# Editing a minibinder against a Bdellovibrio HPt domain protein

The target is an HPt domain-containing protein from an unclassified Bdellovibrio: MCAYQHVGYIVSDDDFKVSPEDQIRYLLRRIGELSRVEEGGVIDFELAKKLGHQIKGNADTFEFPNLTAAAKELEAMALSQNELGVKNVTRTLLNSMREQLKQLAP

The starting binder has 88 residues: SATEEAKKIAEDIRITLGSQPYMNAHDFKILGLFILWIYQNIERYEKGEVSEKKFLDKVKEKAPKFVKMMLSLIKLEAEDAGEEVDDN

The predicted pose of the binder on its target:
């Protein structure tokens, strides 16, 4: 492999983290999905539940562990059909994801 | 032996991920790099550069995290390709 050209290719632990490009794809997809939770003042509780569950399961893997608590809350609020809770937590997730996106794709 | 245990982990990872349907060329490259990383750590251990405990602890810590990462990436790629993620 051409990987050994200069110093011998030494694989570091950092070579197995998701790439910034993968993180951007994840955030863009989640932002798009979360933006559909409330349309015309109507909350889609099934979508909120699904997204909370998915983000809870893989946010840490994409190096966004700070999103896990809010994702758990979104799922719980959606299960209890807490309209205000879903609106507030969805906004919190969107704001955080948009901020993280700015840092990755200036 | 520790060497054989780490080789088994590498083989299990290769089989598990290599059979996934939405692996693209980049994913296969990352898989290859992780297999190489395991074998580089085997080499360091066999040369006496790291203790058995440190060697195995590192491989056993990183391997399940790597598998979770790759499966998460493959799932995201399947969703981007318009594949219905089967909830049924």
């Amino acid at each position: 492999m051409c990987a050994y050209q200069h110093v011998g290719y030494i694989v570091s632990d950092d070579d197995f983290k998701v790439s910034p490009e993968d993180q951007i794809r994840y955030l863009l997809r989640r932002i798009g999905e979360l933006s559909r939770v409330e349309e015309g003042g109507v909350i889609d509780f099934e979508l909120a539940k699904k997204l909370g569950h998915q983000i809870k399961g893989n946010a840490d893997t994409f190096e966004f562990p700070n999103l896990t608590a809010a994702a758990k809350e979104l799922e719980a609020m959606a299960l209890s059909q807490n309209e205000l809770g879903v609106k507030n937590v969805t906004r919190t997730l969107l704001n955080s994801m948009r901020e993280q996106l700015k840092q990755l794709a200036p | 032996s520790a060497t054989e245990e780490a080789k088994k982990i590498a083989e299990d990872i290769r089989i598990t991920l290599g059979s996934q349907p939405y692996m693209n060329a980049h994913d296969f490259k990352i898989l290859g790099l992780f297999i190489l990383w395991i074998y580089q750590n085997i080499e360091r251990y066999e040369k006496g550069e790291v203790s058995e405990k440190k060697f195995l602890d590192k491989v056993k810590e990183k391997a399940p995290k790597f598998v979770k990462m790759m499966l998460s990436l493959i799932k995201l790629e399947a969703e981007d390709a318009g594949e219905e993620v089967d909830d049924n």

The binder's second helix lies against target Tyr9, Val11 and Phe16. Its third helix runs from Phe16 past Val18 and Phe62 toward a charged stretch bearing Asp22, Arg25 and Arg29. All structures and outcomes here are computed, and none has been checked by experiment. Each mutant is made from, and compared with, the best design so far, the incumbent.

## Mutant 1

Lysine in place of Leu36 is a predicted gain for binding. The leucine packs against target Tyr9 and Val11, whereas the lysine has no lasting partner. The pose shifts, bringing binder His26 to target Asp22 and binder Ile30 to Tyr9, so the benefit may be indirect. This becomes the incumbent.

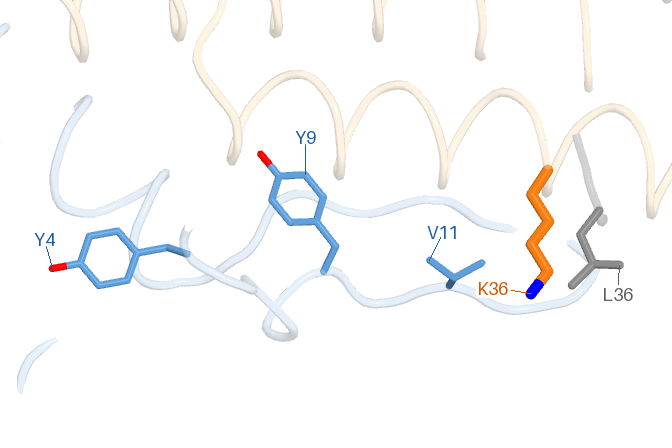
Lysine (orange) in place of Leu36 (gray), with target Tyr4, Tyr9 and Val11 (blue). Each close-up shows one of several predicted models, with close polar atoms joined by dashes; the description keeps to bonds found in a majority of the models.

## Mutant 2

The variant with tryptophan in place of Glu77 is predicted to lose much of its affinity, and no reliable pose emerges. Glutamate sits near the like charge of target Asp22 but pairs with Arg25. In this setting, a bulky neutral ring seems a poor trade for that salt bridge.

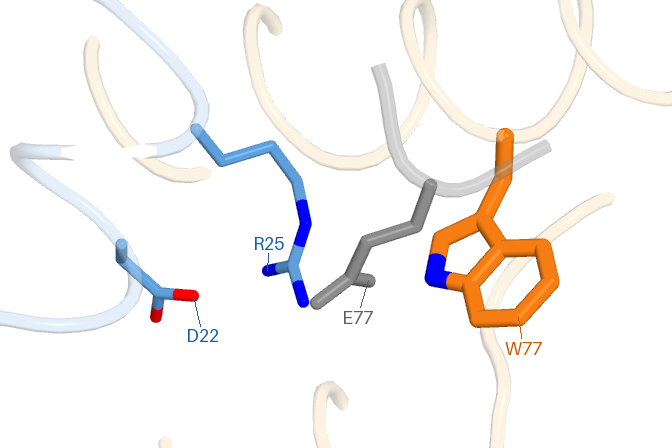
Tryptophan in place of Glu77, overlaid on the earlier pose beside target Asp22 and Arg25.

## Mutant 3

When phenylalanine in place of Lys29, serine in place of Lys65 and glutamate in place of Leu76 are introduced, modelled binding is greatly weakened, with no dependable pose. Lys29 has no steady partner, but Lys65 pairs with target Asp60, and Leu76 packs against target Tyr26 and Arg29. Either loss could matter.

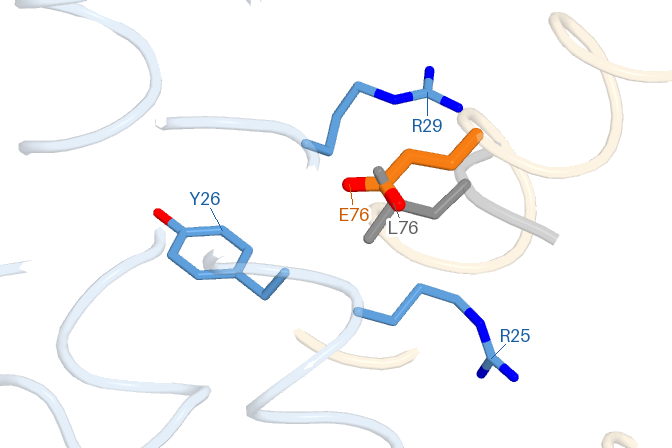
Glutamate in place of Leu76, overlaid on the earlier pose near target Arg25, Tyr26 and Arg29.

## Mutant 4

Phenylalanine in place of both Lys29 and Met69, with leucine in place of Ile30, is a large predicted loss, leaving the pose uncertain. Ile30 touches target Tyr9, and Met69 fits among Tyr9, Thr61 and Phe62. A rigid ring may not fit where flexible methionine does, though no edit is isolated.

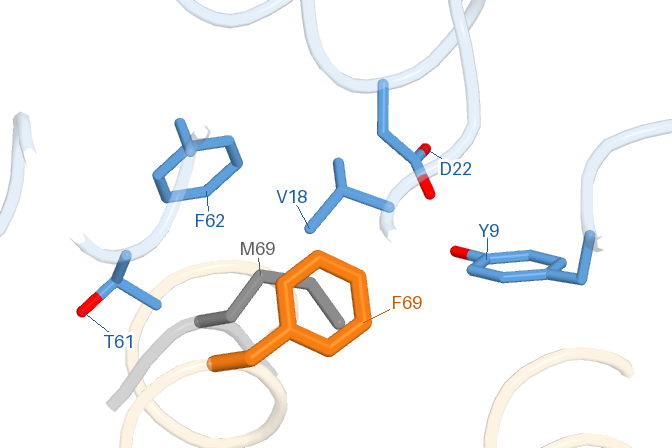
Phenylalanine in place of Met69, among target Tyr9, Val18, Thr61 and Phe62.

## Mutant 5

The variant with methionine in place of Phe66 keeps its predicted affinity. Both side chains pack against target Phe16, suggesting that this contact needs hydrophobic bulk more than aromaticity. The incumbent stays.

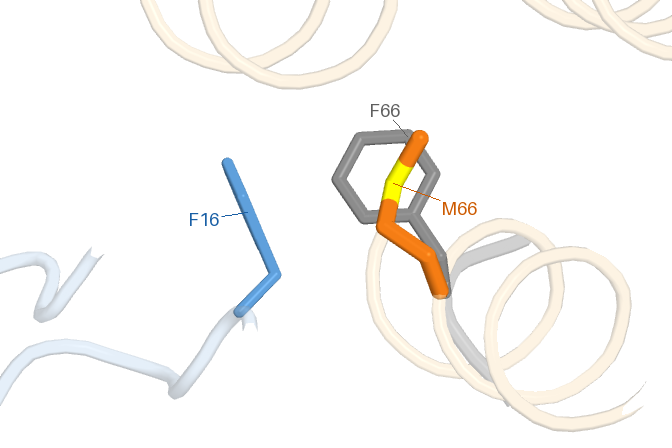
Methionine in place of Phe66, beside target Phe16.

## Mutant 6

With methionine in place of Leu33 and tryptophan in place of Glu77, modelled binding is weakened. Methionine preserves the contact with target Phe16, while tryptophan lies against Arg25 without glutamate's charge pairing. The pose shifts, and binder His26 loses its hydrogen bond to target Asp22.

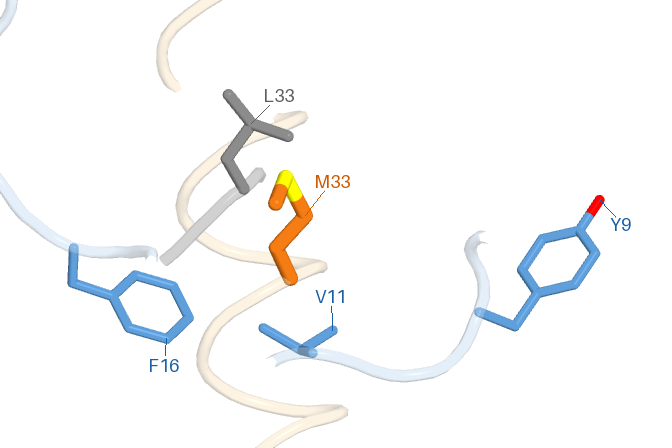
Methionine in place of Leu33, with target Tyr9, Val11 and Phe16.

## Mutant 7

Isoleucine in place of Phe66, with serine in place of Met69, is a large predicted loss, and the binder cannot be placed reliably. The original residues cover target Phe16, Tyr9, Thr61 and Phe62. Shrinking both probably leaves that surface poorly packed.

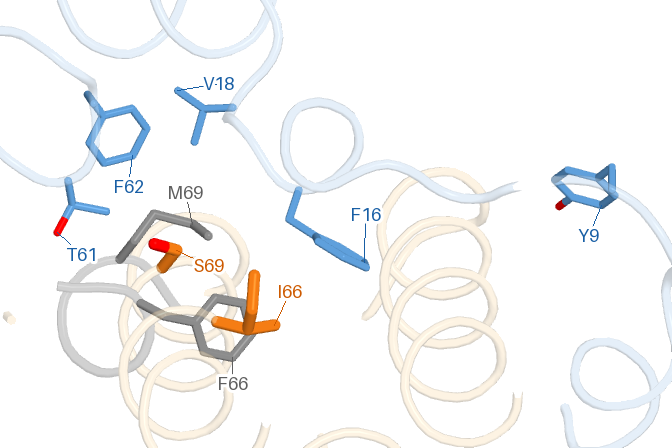
Isoleucine in place of Phe66 and serine in place of Met69, near target Tyr9, Phe16 and Phe62.

## Mutant 8

The variant with glutamate in place of Arg44 loses predicted affinity. Arginine touches target Asp13 and pairs with Asp14; glutamate makes no stable contact, and the pose moves. Repulsion from this acidic patch is a likely cause.

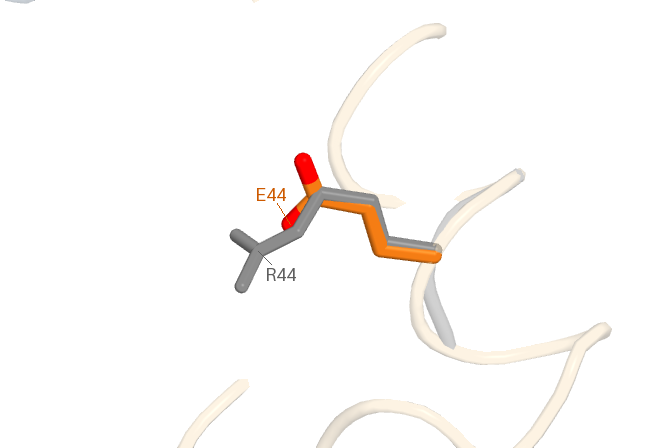
Glutamate in place of Arg44, with the old binder overlaid on the new pose and no target residue near enough to draw.

## Mutant 9

When arginine in place of His26 and asparagine in place of Glu77 are introduced, modelled binding is improved. Arginine turns histidine's hydrogen bond with target Asp22 into a salt bridge and also bonds to Ser19. Asparagine hydrogen-bonds to target Arg25 without putting negative charge near Asp22, so both edits plausibly suit that aspartate. In the shifted pose, binder Gln40 bonds to the backbone of target Tyr9 and Val11. Both edits carry forward.

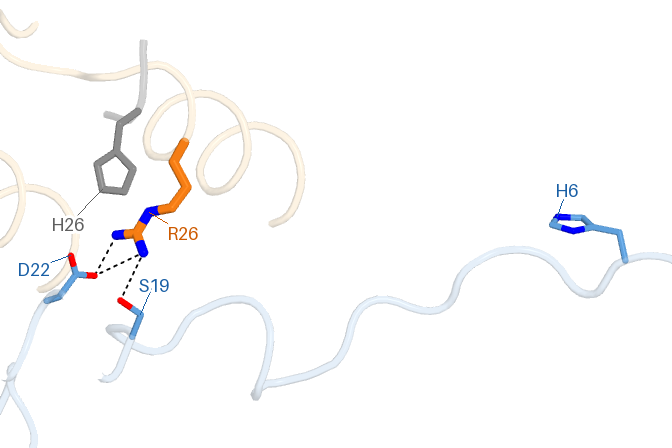
Arginine in place of His26, with target His6, Ser19 and Asp22.

## Mutant 10

Histidine in place of Phe34, with asparagine in place of Asp80, is a large predicted loss, without a trustworthy pose. One edit makes a contact with target Phe16 more polar; the other removes the charge pairing with target Arg25 and Arg29. Their effects cannot be separated.

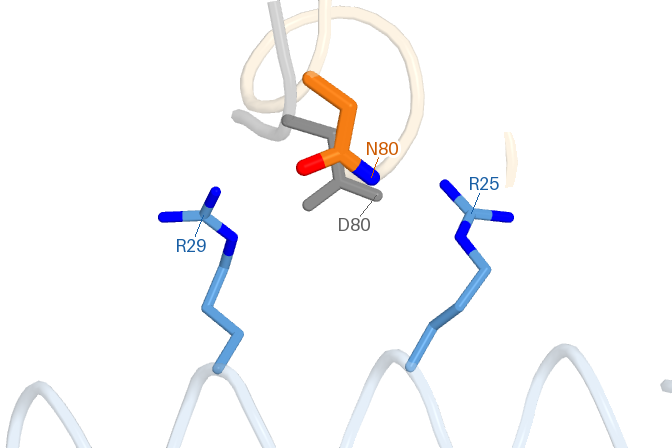
Asparagine in place of Asp80, overlaid on the earlier pose beside target Arg25 and Arg29.

## Mutant 11

The variant with methionine in place of Asp27, tryptophan in place of Asn77 and aspartate in place of Glu79 gains predicted affinity. Position 27 has no steady contact either way. Asparagine's hydrogen bond to target Arg25 gives way to tryptophan packing there and bonding to Asp22. Position 79 switches its salt bridge from target Arg30 to Arg29, and binder Asp87 picks up Arg30.

Tryptophan at 77 fared badly earlier, so its value may depend on its surroundings, which now include binder Arg26. All three edits enter the incumbent, with the credit unassigned.

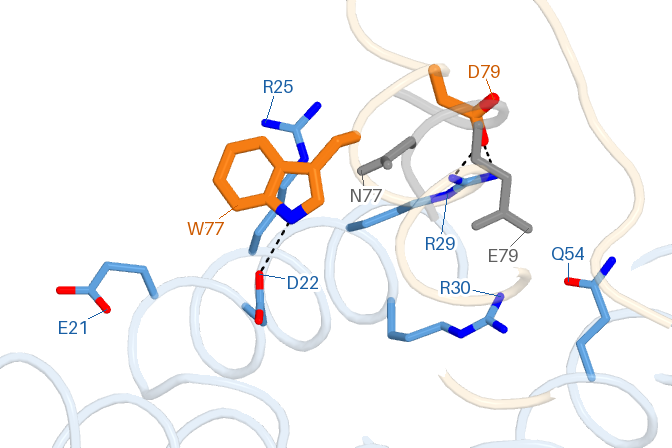
Tryptophan in place of Asn77 and aspartate in place of Glu79, with target Asp22, Arg25, Arg29 and Arg30.

## Mutant 12

When aspartate in place of Leu73 is introduced, modelled binding is greatly weakened and no convincing pose remains. Leucine nestles against target Val18, Asp22 and Phe62. A carboxylate here would probably be costly to bury, especially beside another aspartate.

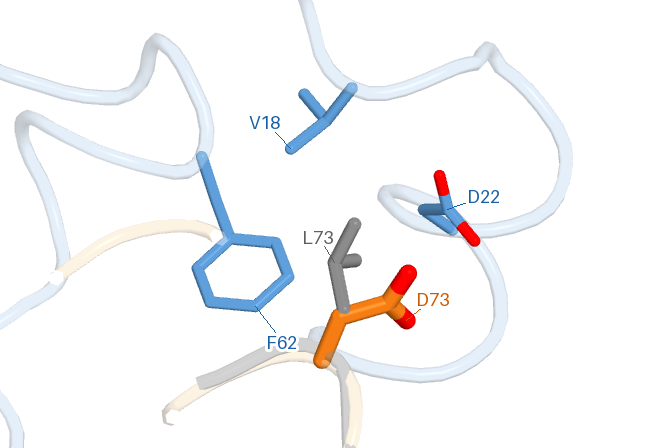
Aspartate in place of Leu73, overlaid on the earlier pose among target Val18, Asp22 and Phe62.

## Mutant 13

Arginine in place of Lys36, phenylalanine in place of Lys75 and valine in place of Leu76 together are a predicted loss. Arginine keeps lysine's contact with target Val11 and adds bonds to the Tyr4 and His6 backbone. Phenylalanine packs against target Arg29 and Arg30, where lysine only grazes Arg29. But valine no longer reaches target Asp22, and binder Leu73 and Asp87 lose contacts, which may outweigh the additions.

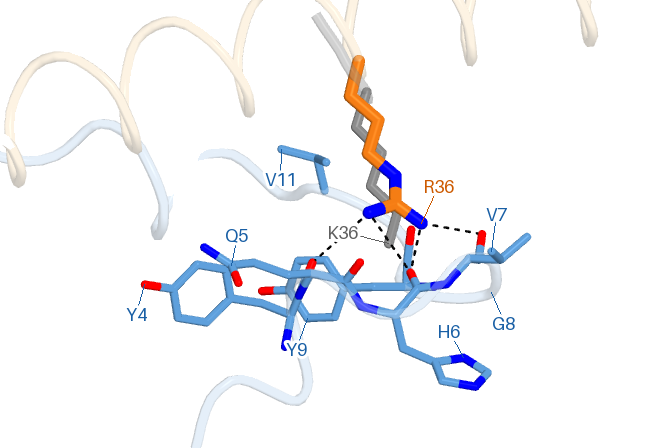
Arginine in place of Lys36, near target Tyr4, His6 and Val11.

## Mutant 14

The variant with arginine in place of Ile30, isoleucine in place of Lys68 and alanine in place of Val85 loses much of its predicted affinity. Position 30 goes from brushing the target to packing against Phe16 and pairing with Asp22, while position 85 stays unengaged. Isoleucine cannot make lysine's hydrogen bond to the target Gly57 backbone, a possible source of the loss.

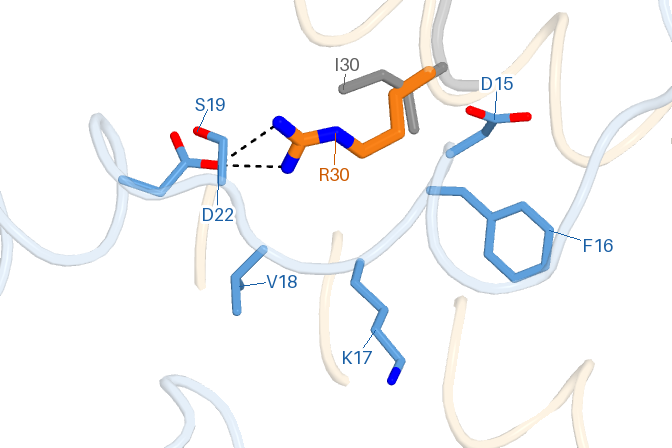
Arginine in place of Ile30, near target Phe16 and Asp22.

## Mutant 15

With leucine in place of Ile30, alanine in place of Trp77 and glutamine in place of Asn88, modelled binding is weakened. Position 30 remains marginal. Alanine gives up the bond to target Asp22 and most packing against Arg25, and glutamine loses asparagine's contact with target His53. This fits a useful role for Trp77 here, without proving it.

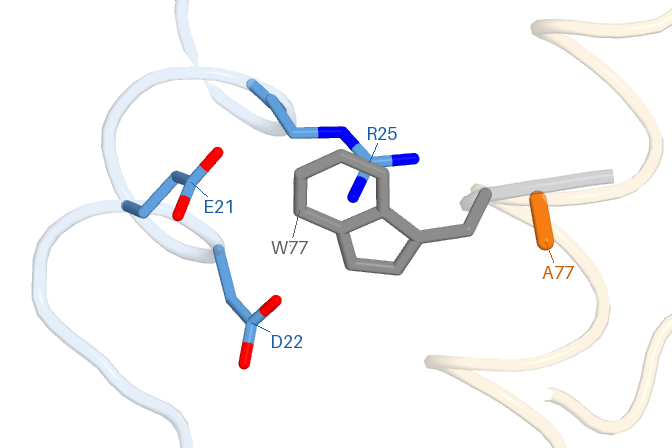
Alanine in place of Trp77, with target Glu21, Asp22 and Arg25.

## Mutant 16

Glutamine in place of Ser72 is predicted to be binding-neutral. It keeps the contact with target Phe62 and adds a hydrogen bond to Asn58, perhaps only replacing bonds to water. Serine stays.

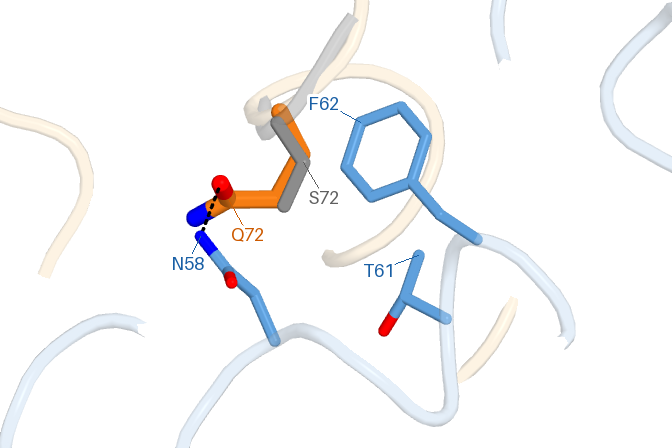
Glutamine in place of Ser72, with target Asn58, Thr61 and Phe62.

## Mutant 17

The variant with aspartate in place of Lys68 and isoleucine in place of Leu76 suffers a large drop in predicted affinity. Isoleucine retains leucine's contacts and adds target Arg29. Aspartate loses the bond to target Gly57, and binder Asp87 lets go of target Arg30 and Asn58. Suspicion again falls on position 68, although it never changes alone.

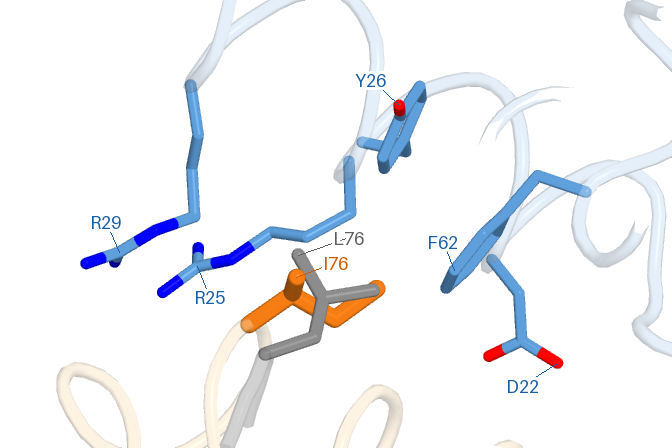
Isoleucine in place of Leu76, among target Asp22, Arg25, Tyr26, Arg29 and Phe62.

## Mutant 18

When methionine in place of Phe66 and glutamate in place of Leu73 are introduced, modelled binding is greatly weakened, with no credible pose. Methionine was tolerated against target Phe16 in an earlier incumbent, so the likelier cause is another acid facing target Val18, Asp22 and Phe62.

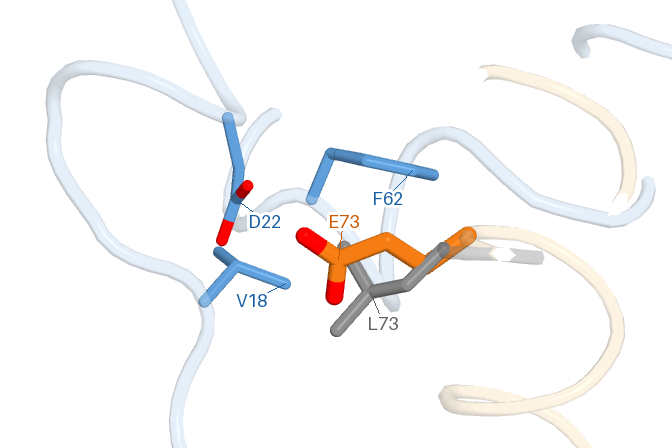
Glutamate in place of Leu73, overlaid on the earlier pose among target Val18, Asp22 and Phe62.

## Mutant 19

Arginine in place of Gln40, with phenylalanine in place of Leu76, is a large predicted loss. Arginine abandons glutamine's backbone bonds to target Tyr9 and Val11. Phenylalanine trades target Asp22 and Arg25 for Arg29 and Arg30. The pose shifts, breaking contacts along both helices, and either edit could be responsible.

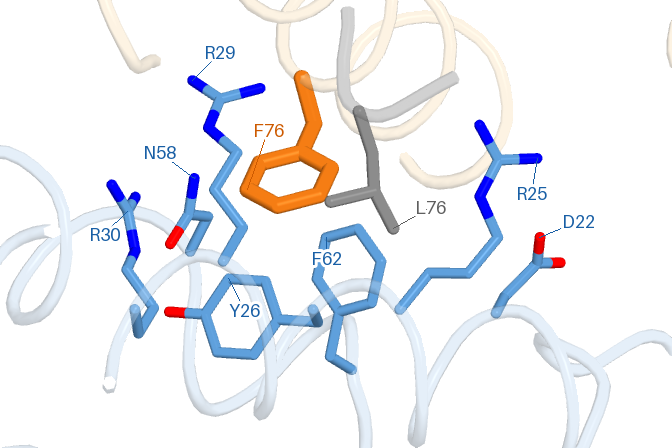
Phenylalanine in place of Leu76, with target Tyr26, Arg29, Arg30 and Phe62.

## What this target wants

The best design is mutant 11, predicted to bind far better than the start, with a confidently modelled interface: SATEEAKKIAEDIRITLGSQPYMNARMFKILGLFIKWIYQNIERYEKGEVSEKKFLDKVKEKAPKFVKMMLSLIKLWADDAGEEVDDN

It carries Arg26, Met27, Lys36, Trp77 and Asp79.

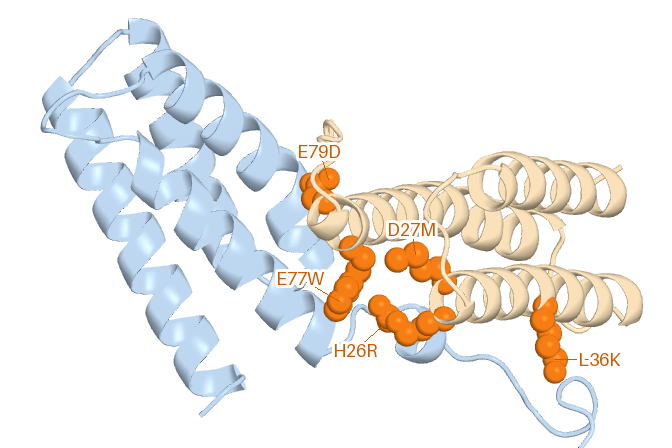
The final complex, with the target pale blue, the binder pale orange and side chains that differ from the start as orange spheres.

The predictions favor a hydrophobic centre. Binder Leu33, Phe34, Trp37, Phe66 and Met69 surround target Phe16, while Leu73 and Leu76 cover Phe62. Methionine can serve at 66, but acids at 73 should be avoided. Every mutant replacing Met69 or Leu76 fares worse, though always with other edits present.

Around that centre, they favor matched polar groups: binder Arg26 against target Asp22, a basic residue at 44 toward the Asp13 and Asp14 patch, and acids at 79, 80 and 87 facing the target's arginines. Binder Gln40 and Lys68, which bond to target backbone, appear worth keeping. Lysine is preferred over leucine at 36, and tryptophan suits 77 only in the later setting. Extra contacts at the rim bring no predicted benefit when established ones are lost in exchange.